The target is a CarD family transcriptional regulator from Lachnospiraceae.

Target sequence: MFQKGDYIVYGSSGVCEVEEIGPMDITGITKGKLYYTLSPFYSNGSRIYTPVDNDKIVMRSILSKEEAMELIEQIPEIEPLWVNDEKKREELYQQRIKTCSAVEWVKIIKTLFLRRKSRLDNGKQLASVDERYLKIAEDSLYGELAIVLGMKKEEVEPFIYDHINELALV

Starting minibinder sequence: GIKIEIIPLDEFDNEEAKKKVKELLKELEEVDKDDTEKVIKIAAKAMVLILMYGISVRVDFDDNPEDEKEFMKMFSKFAKEYYKNQ

Predicted structure:
Amino acid sequence: MFQKGDYIVYGSSGVCEVEEIGPMDITGITKGKLYYTLSPFYSNGSRIYTPVDNDKIVMRSILSKEEAMELIEQIPEIEPLWVNDEKKREELYQQRIKTCSAVEWVKIIKTLFLRRKSRLDNGKQLASVDERYLKIAEDSLYGELAIVLGMKKEEVEPFIYDHINELALV
Amino acid sequence: GIKIEIIPLDEFDNEEAKKKVKELLKELEEVDKDDTEKVIKIAAKAMVLILMYGISVRVDFDDNPEDEKEFMKMFSKFAKEYYKNQ
Repeated sequence: MFQKGDYIVYGSSGVCEVEEIGPMDITGITKGKLYYTLSPFYSNGSRIYTPVDNDKIVMRSILSKEEAMELIEQIPEIEPLWVNDEKKREELYQQRIKTCSAVEWVKIIKTLFLRRKSRLDNGKQLASVDERYLKIAEDSLYGELAIVLGMKKEEVEPFIYDHINELALV
Repeated sequence: GIKIEIIPLDEFDNEEAKKKVKELLKELEEVDKDDTEKVIKIAAKAMVLILMYGISVRVDFDDNPEDEKEFMKMFSKFAKEYYKNQ
């Protein structure tokens, strides 16, 4: 399905490049199970080896530029997650990140930004579990958008704010 | 060093394989990081088992292309040996 050189989103690992497609071997000579060899774009020296028929981890192509801009323009309208059970919020974050839905990543970021602000207003810091998932969601979203839009990852958030503000003035 | 992460950790259908892989990953964490040859050998053996059971894996070579090259060489060797014994 994917080809060598494609950029894909792979589970919570974010954007990866497909380096190779093929049997992992010598050992695959007879049983021929095909694997993607993926390189996470923002990790130095990491490789992911995953079966092409893997149905446990979501794999998808990166957004088109048109799809990315549509997402950005929708951001003000996207509601934060409803956390019904605080004890299970980590499970909720995990499930939503694993969908590889950019909208779900936005929801997590908005949720955890509001949570951080609320905690800071009360002289507290965001819990370490919340910081971890905020980082994963930000790395995933901004990492994908950076590649799609041809900019550095750290430039994405300012770009989003500027674009949304320009639309509000029109 | 070389770090190996199974994706996701609970995907083993085979308890014997799960035990063997966990033992190798523990050994990898405990080995002297400066003993590069031993690190690569343990990591390559673990990789063979993980992939033979159709499990996804992330390998971090700490941005060291020489270690990655040697790892792939050792992986190919152990994969061939494993296949011959099946």

Every structure and binding effect described here is a computational prediction, not a measurement.

Binder S56, on the second strand, hydrogen-bonds to target Y10 and T50 and rests against T50. Is this binder improved by S56P? It appears not; predicted binding worsens. Proline makes nonpolar contact with target T50, P51 and I57, but the hydrogen bonds are gone. It has neither a hydroxyl nor a backbone NH, and the added packing probably cannot replace serine's polar pairing. The starting design remains the current lead.

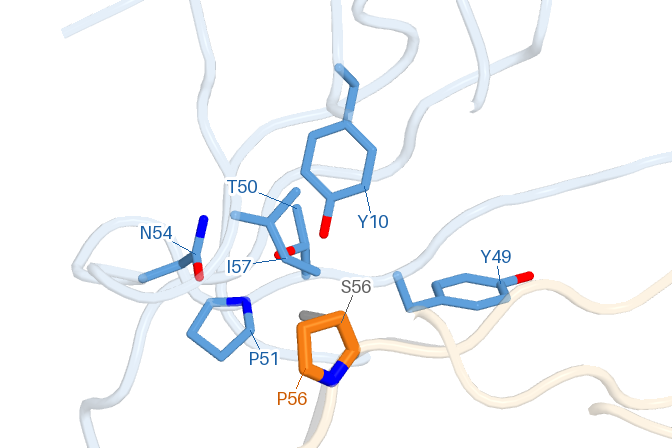
S56P near target Y10, T50, P51 and I57, with the old side chain in gray, the new one in orange and target residues in blue. The close-ups each come from a single predicted structure, whose polar contacts are dashed; a bond that most other predictions lack is treated as absent in the text.

Binder E68, on the third helix, lies against target R47 and forms a salt bridge with it. True or false: E68K would cost the binder some of its predicted binding. True, the model loses binding. Lysine puts a positive charge near R47 and finds no new partner, while binder F61 loses contact with R47 and binder E11 with target K56. The likely cost is trading attraction for repulsion with nothing in return. E68 stays.

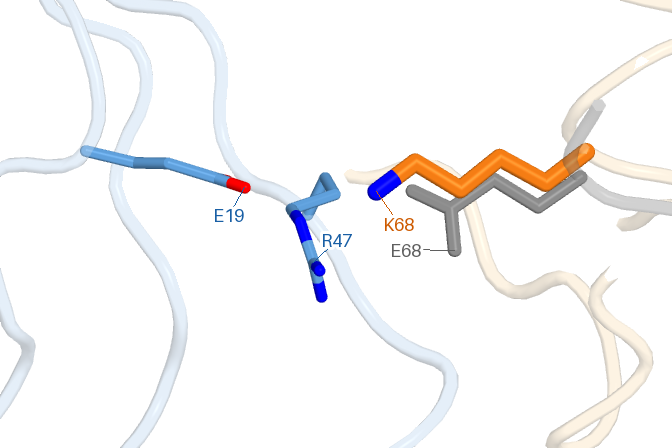
E68K with target E19 and R47.

Binder G54 sits in a loop and only grazes target K33, Y35 and P51. Is binding impaired by G54S? No, it is predicted to be preserved at about the same level. Serine adds a hydrogen bond to target K33, and binder Y83 comes to rest on target G28. A bond to a flexible surface lysine competes with water, which may be why it brings no clear gain. The substitution is not carried forward.

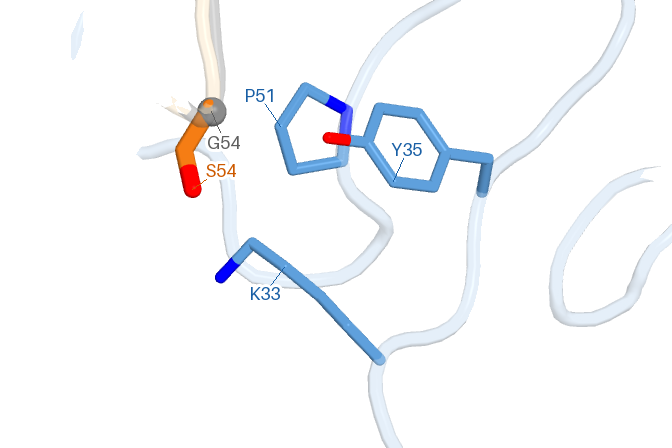
G54S with target K33, Y35 and P51.

Binder L51, on the second helix, nestles against target M24 and Y35 and has a backbone hydrogen bond with Y35. Is the L51E variant a stronger or weaker binder than the current lead? Much weaker, by prediction. Glutamate gives up those contacts for target T27, touching it and hydrogen-bonding to its side chain and backbone. Some contacts form elsewhere, but binder V57 no longer leans on target Y49, and binder P8 and E11 lose their partners. The methionine and tyrosine seem to need a hydrophobic neighbour, and a carboxylate is costly to strip of water. L51 is kept.

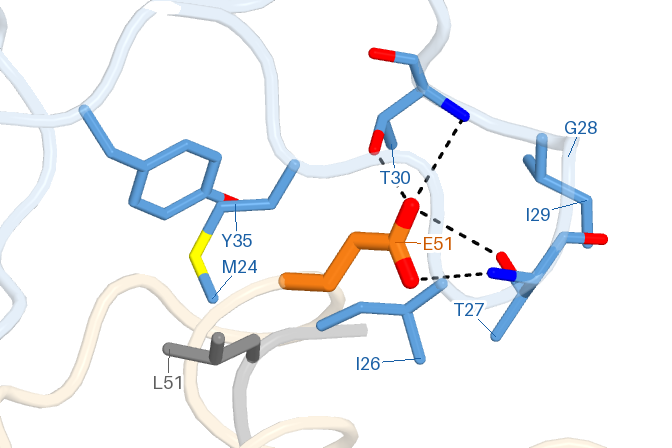
L51E with target M24, T27 and Y35.

Binder V57, on the second strand, pairs backbone to backbone with target Y49 and sets its side chain against that tyrosine. Imagine a version that differs from the current lead only by V57E. How would its affinity compare? The predicted affinity is far lower. The model cannot place this variant on the target reliably, so its contacts are unknown. Valine is nonpolar and favors strands, and a charged replacement plausibly undermines both the packing and the strand pairing. The lead is unchanged.

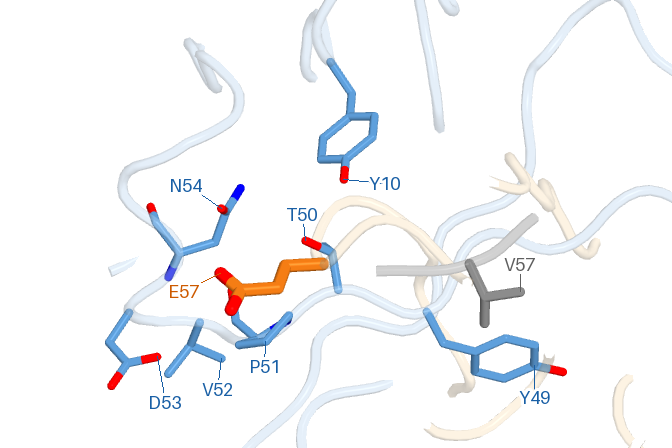
V57E laid onto the earlier design's pose, with target Y10, Y49, T50 and P51.

Binder F75, on the third helix, lies against target M24. Compare the F75Y variant with the current lead: which binds more tightly? The F75Y variant is predicted to. Tyrosine keeps the contact with M24 and adds a hydrogen bond to its backbone, while binder L51 now also reaches target Y49. The ring probably preserves the hydrophobic fit as the hydroxyl satisfies a nearby backbone group. This variant becomes the current lead, and F75Y is carried forward.

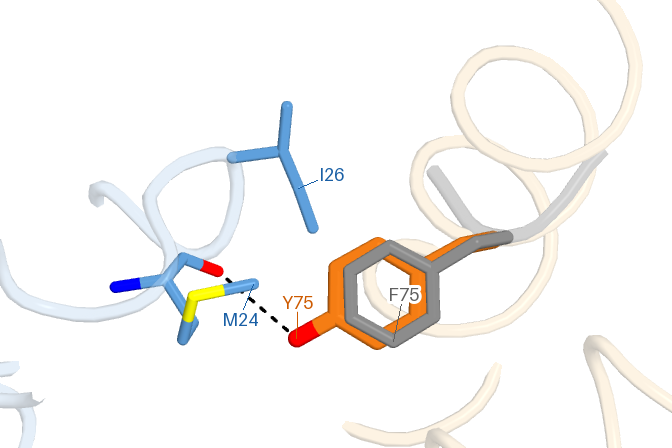
F75Y with target M24 and I26.

Binder M47, on the second helix, rests on target Y49. Is this binder improved by M47R? It appears not; computed binding worsens. Arginine leaves Y49 for target M24 and I26, forming a salt bridge with target D25 and a hydrogen bond to its backbone. The whole binder shifts, and although it picks up other contacts, its L51 loses both the backbone bond with target Y35 and the contact with Y49. The new charge pair apparently does not repay the loss of nonpolar packing around Y49. M47 stays.

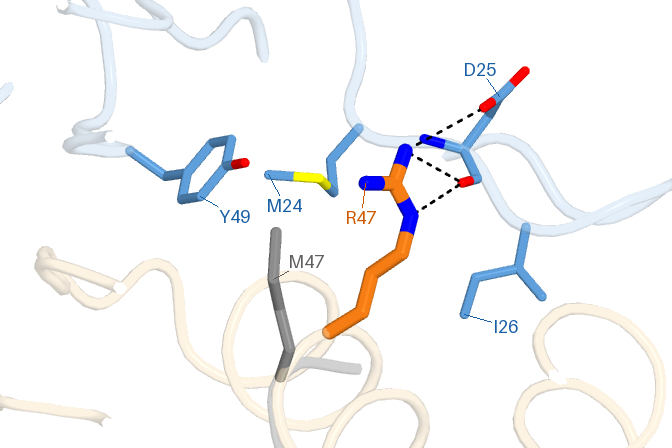
M47R with target M24, D25, I26 and Y49.

In the current lead, binder S56 still hydrogen-bonds to target Y10 and T50. True or false: S56T would cost the binder some of its predicted binding. True, and the modelled loss is large. Threonine keeps its hold on T50 but not the bond to Y10. Binder L51 also comes away from target Y35, and binder I7 from target I57, although binder R58 finds hydrogen bonds to target S43 and S46. The extra methyl group may be hard to fit without repositioning the strand. Proline also lacks the Y10 bond, which suggests that serine's small size and precisely placed hydroxyl both matter. Serine is retained.

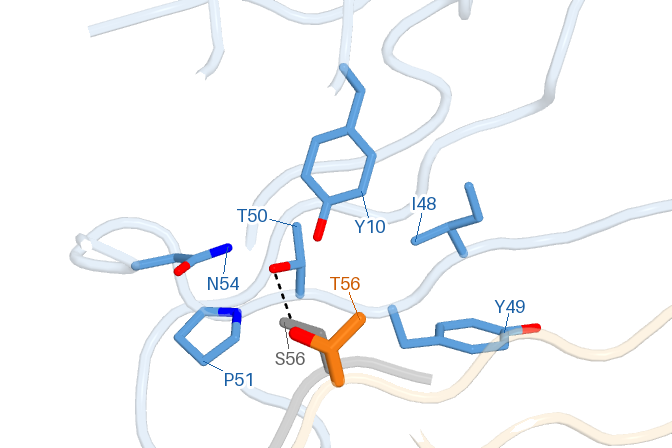
S56T with target Y10, Y49, T50 and N54.

Binder L51 now touches target M24, Y35 and Y49, and keeps its backbone bond with Y35. Is binding impaired by L51Q? Yes, the prediction is that it is impaired. Glutamine preserves the backbone bond and touches target M24 and I29, but no longer packs against either tyrosine. Despite some new contacts nearby, binder V57 loses its packing on target Y49, and binder F61 and E68 lose theirs on target R47. As with glutamate, a polar tip seems poorly suited to this hydrophobic patch, even without a charge. The current lead keeps leucine.

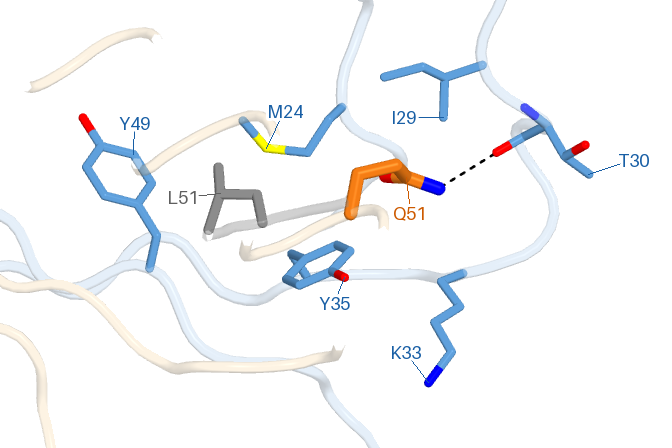
L51Q with target M24, I29, Y35 and Y49.

In the current lead, binder G54 makes a backbone hydrogen bond with target Y35. Is the G54W variant a stronger or weaker binder? Neither; it is predicted to be about on par. Tryptophan spreads over target T30, K33 and Y35 in place of that bond. Binder Y83 gains contact with target G28, while binder R58 loses a hydrogen bond to target S13. Since glycine, serine and tryptophan all fare similarly, this loop position probably has room to spare and contributes little either way. G54 stays.

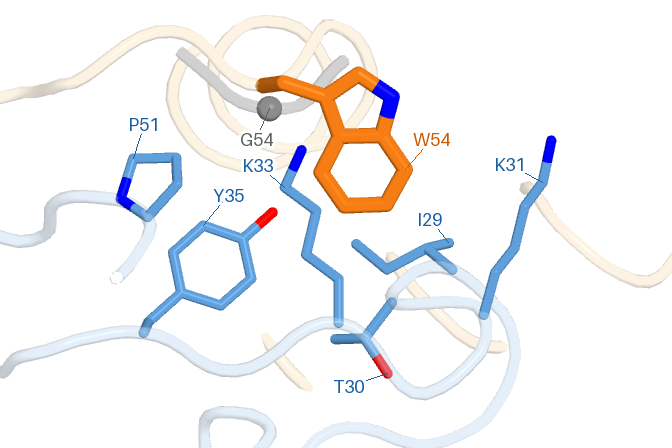
G54W with target T30, K33, Y35 and P51.

Binder I55, in the same loop, also has a backbone hydrogen bond with target Y35. Imagine a version that differs from the current lead only by I55M. How would its affinity compare? The predicted affinity is higher. Methionine merely brushes target Y49 and P51, so its own contacts do not explain the gain. Elsewhere, binder D13 forms a salt bridge with target K56, binder S76 hydrogen-bonds to target D25 and binder A79 settles against D25, while the bond from binder R58 to target S13 disappears. A more flexible side chain may let the binder seat itself differently, though that is conjecture. The current lead now carries F75Y+I55M.

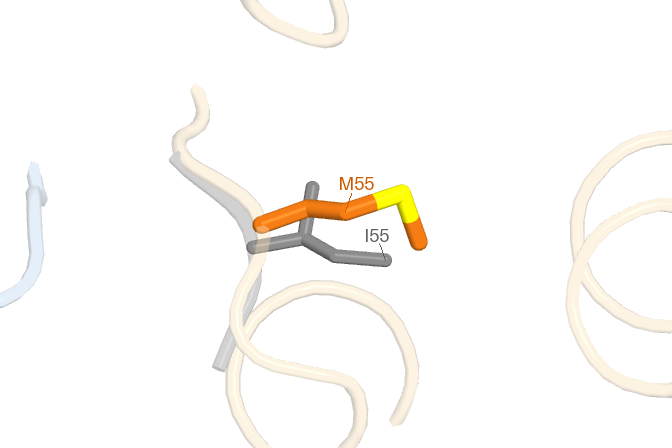
I55M, with no target residue close enough to be drawn.

Binder M47 still lies on target Y49. Compare the M47Q variant with the current lead: which binds more tightly? The current lead does, according to the model. Glutamine also touches Y49, but binder S56 loses a hydrogen bond to target N54, and binder Y82 and Y83 part from target I29 and G28. Glutamine is close to methionine in length, so its polarity is the likelier cause. Together with the arginine result, this points to a need for a nonpolar side chain here, and methionine is kept.

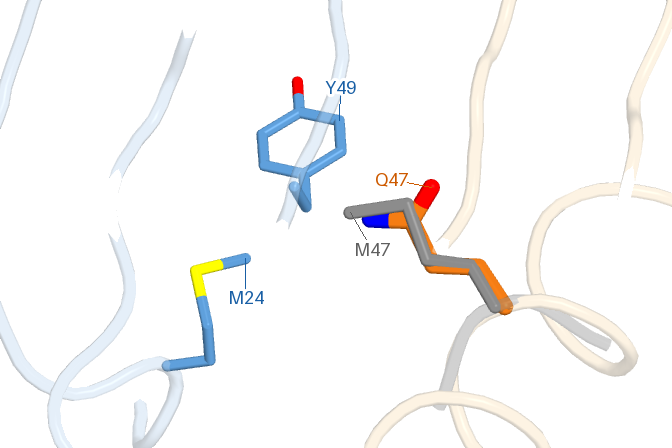
M47Q with target M24 and Y49.

Binder F61, in the loop after the second strand, pairs its backbone with target G45 and leans on target R47. Is this binder improved by F61Y? It appears not; predicted binding hardly changes. Tyrosine keeps both interactions and adds a hydrogen bond to target Y49. Binder E11 gains contact with target K56, while binder S56 loses its bond to target N54. The shared ring and backbone probably do most of the work, and the changes may offset one another. Unlike at binder position 75, the added hydroxyl brings no clear benefit, and F61 stays.

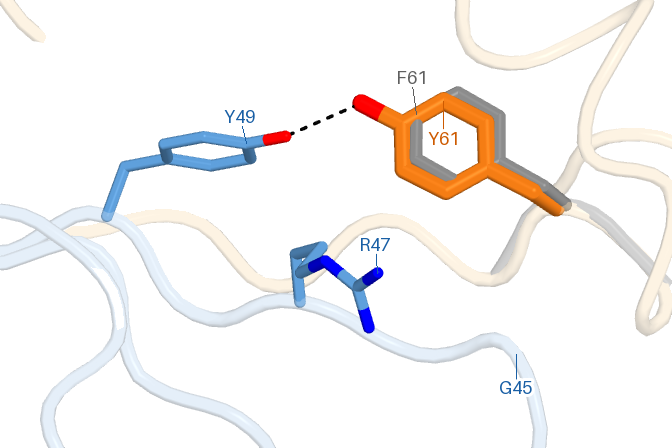
F61Y with target G45, R47 and Y49.

Binder E68 retains its packing and salt bridge with target R47. True or false: E68R would cost the binder some of its predicted binding. False; computed binding is retained at about the same level. Arginine brings a like charge close to R47, but it also packs against that residue and forms a salt bridge with target E19. Lysine does neither, so these interactions may be what compensates for the repulsion. With no clear advantage, the substitution is not adopted.

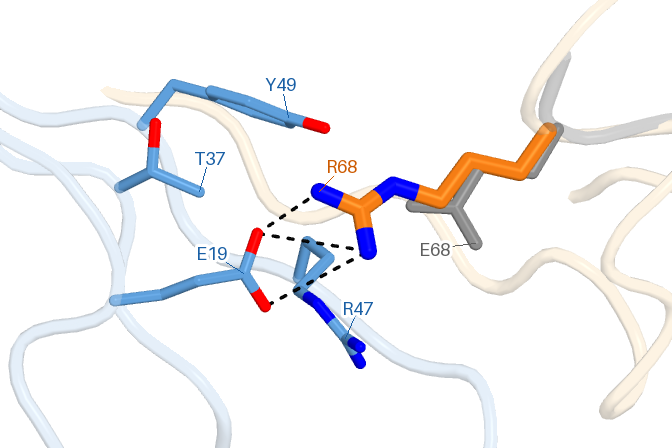
E68R with target E19 and R47.

Binder V57 continues to pair with the backbone of target Y49 and to touch its side chain. Is binding impaired by V57I? No, it is predicted to be preserved, without a clear gain. Isoleucine maintains both interactions, though binder I7 loses contact with target Y10. Like valine, and unlike glutamate, it is hydrophobic and beta-branched, which probably lets it play the same part in the strand. The current lead keeps valine.

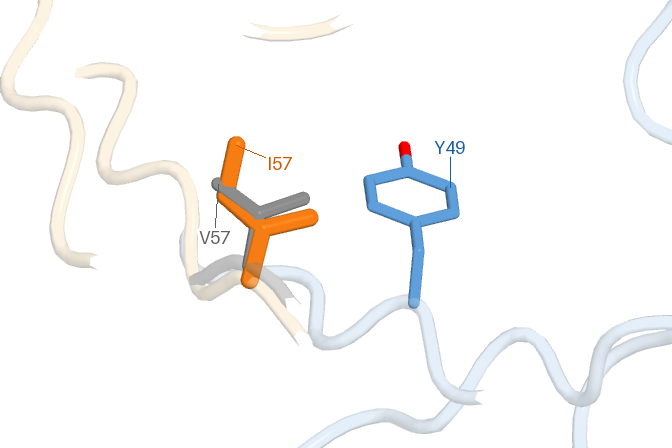
V57I with target Y49.

The best design overall carries F75Y+I55M. It is predicted to bind better than the starting design, and its interface is modelled with confidence.

Final sequence: GIKIEIIPLDEFDNEEAKKKVKELLKELEEVDKDDTEKVIKIAAKAMVLILMYGMSVRVDFDDNPEDEKEFMKMYSKFAKEYYKNQ

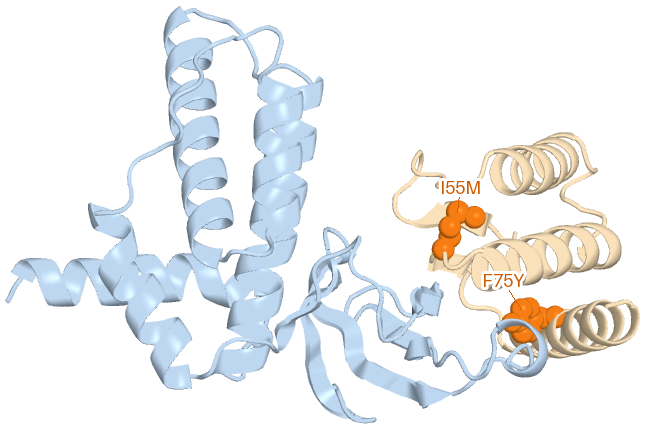
The final complex, with the target in pale blue, the binder in pale orange and the side chains that differ from the start as orange spheres.

The predictions favor a binder that pairs a strand with this target's edge, with binder V57, V59 and F61 bonding backbone to backbone with target Y49, R47 and G45. On the binder, position 57 suits valine or isoleucine, and position 61 accepts phenylalanine or tyrosine. Position 56 favors serine, bonded to target Y10 and T50, over both proline and the seemingly conservative threonine.

Beside the strand, the predictions favor nonpolar cover for target M24, Y35 and Y49, supplied by binder M47 and L51, with a tyrosine at binder position 75 that both touches M24 and bonds to its backbone. Methionine is preferred to isoleucine at binder position 55, apparently for indirect reasons, while position 54 tolerates small or large residues. Binder position 68 does best with a salt-bridge partner, either glutamate with target R47 or arginine with target E19. The changes to avoid in the binder are lysine at position 68, a polar or charged side chain at position 47 or 51, and glutamate at position 57. In these models, a new hydrogen bond or salt bridge does not make up for disturbing the hydrophobic patch.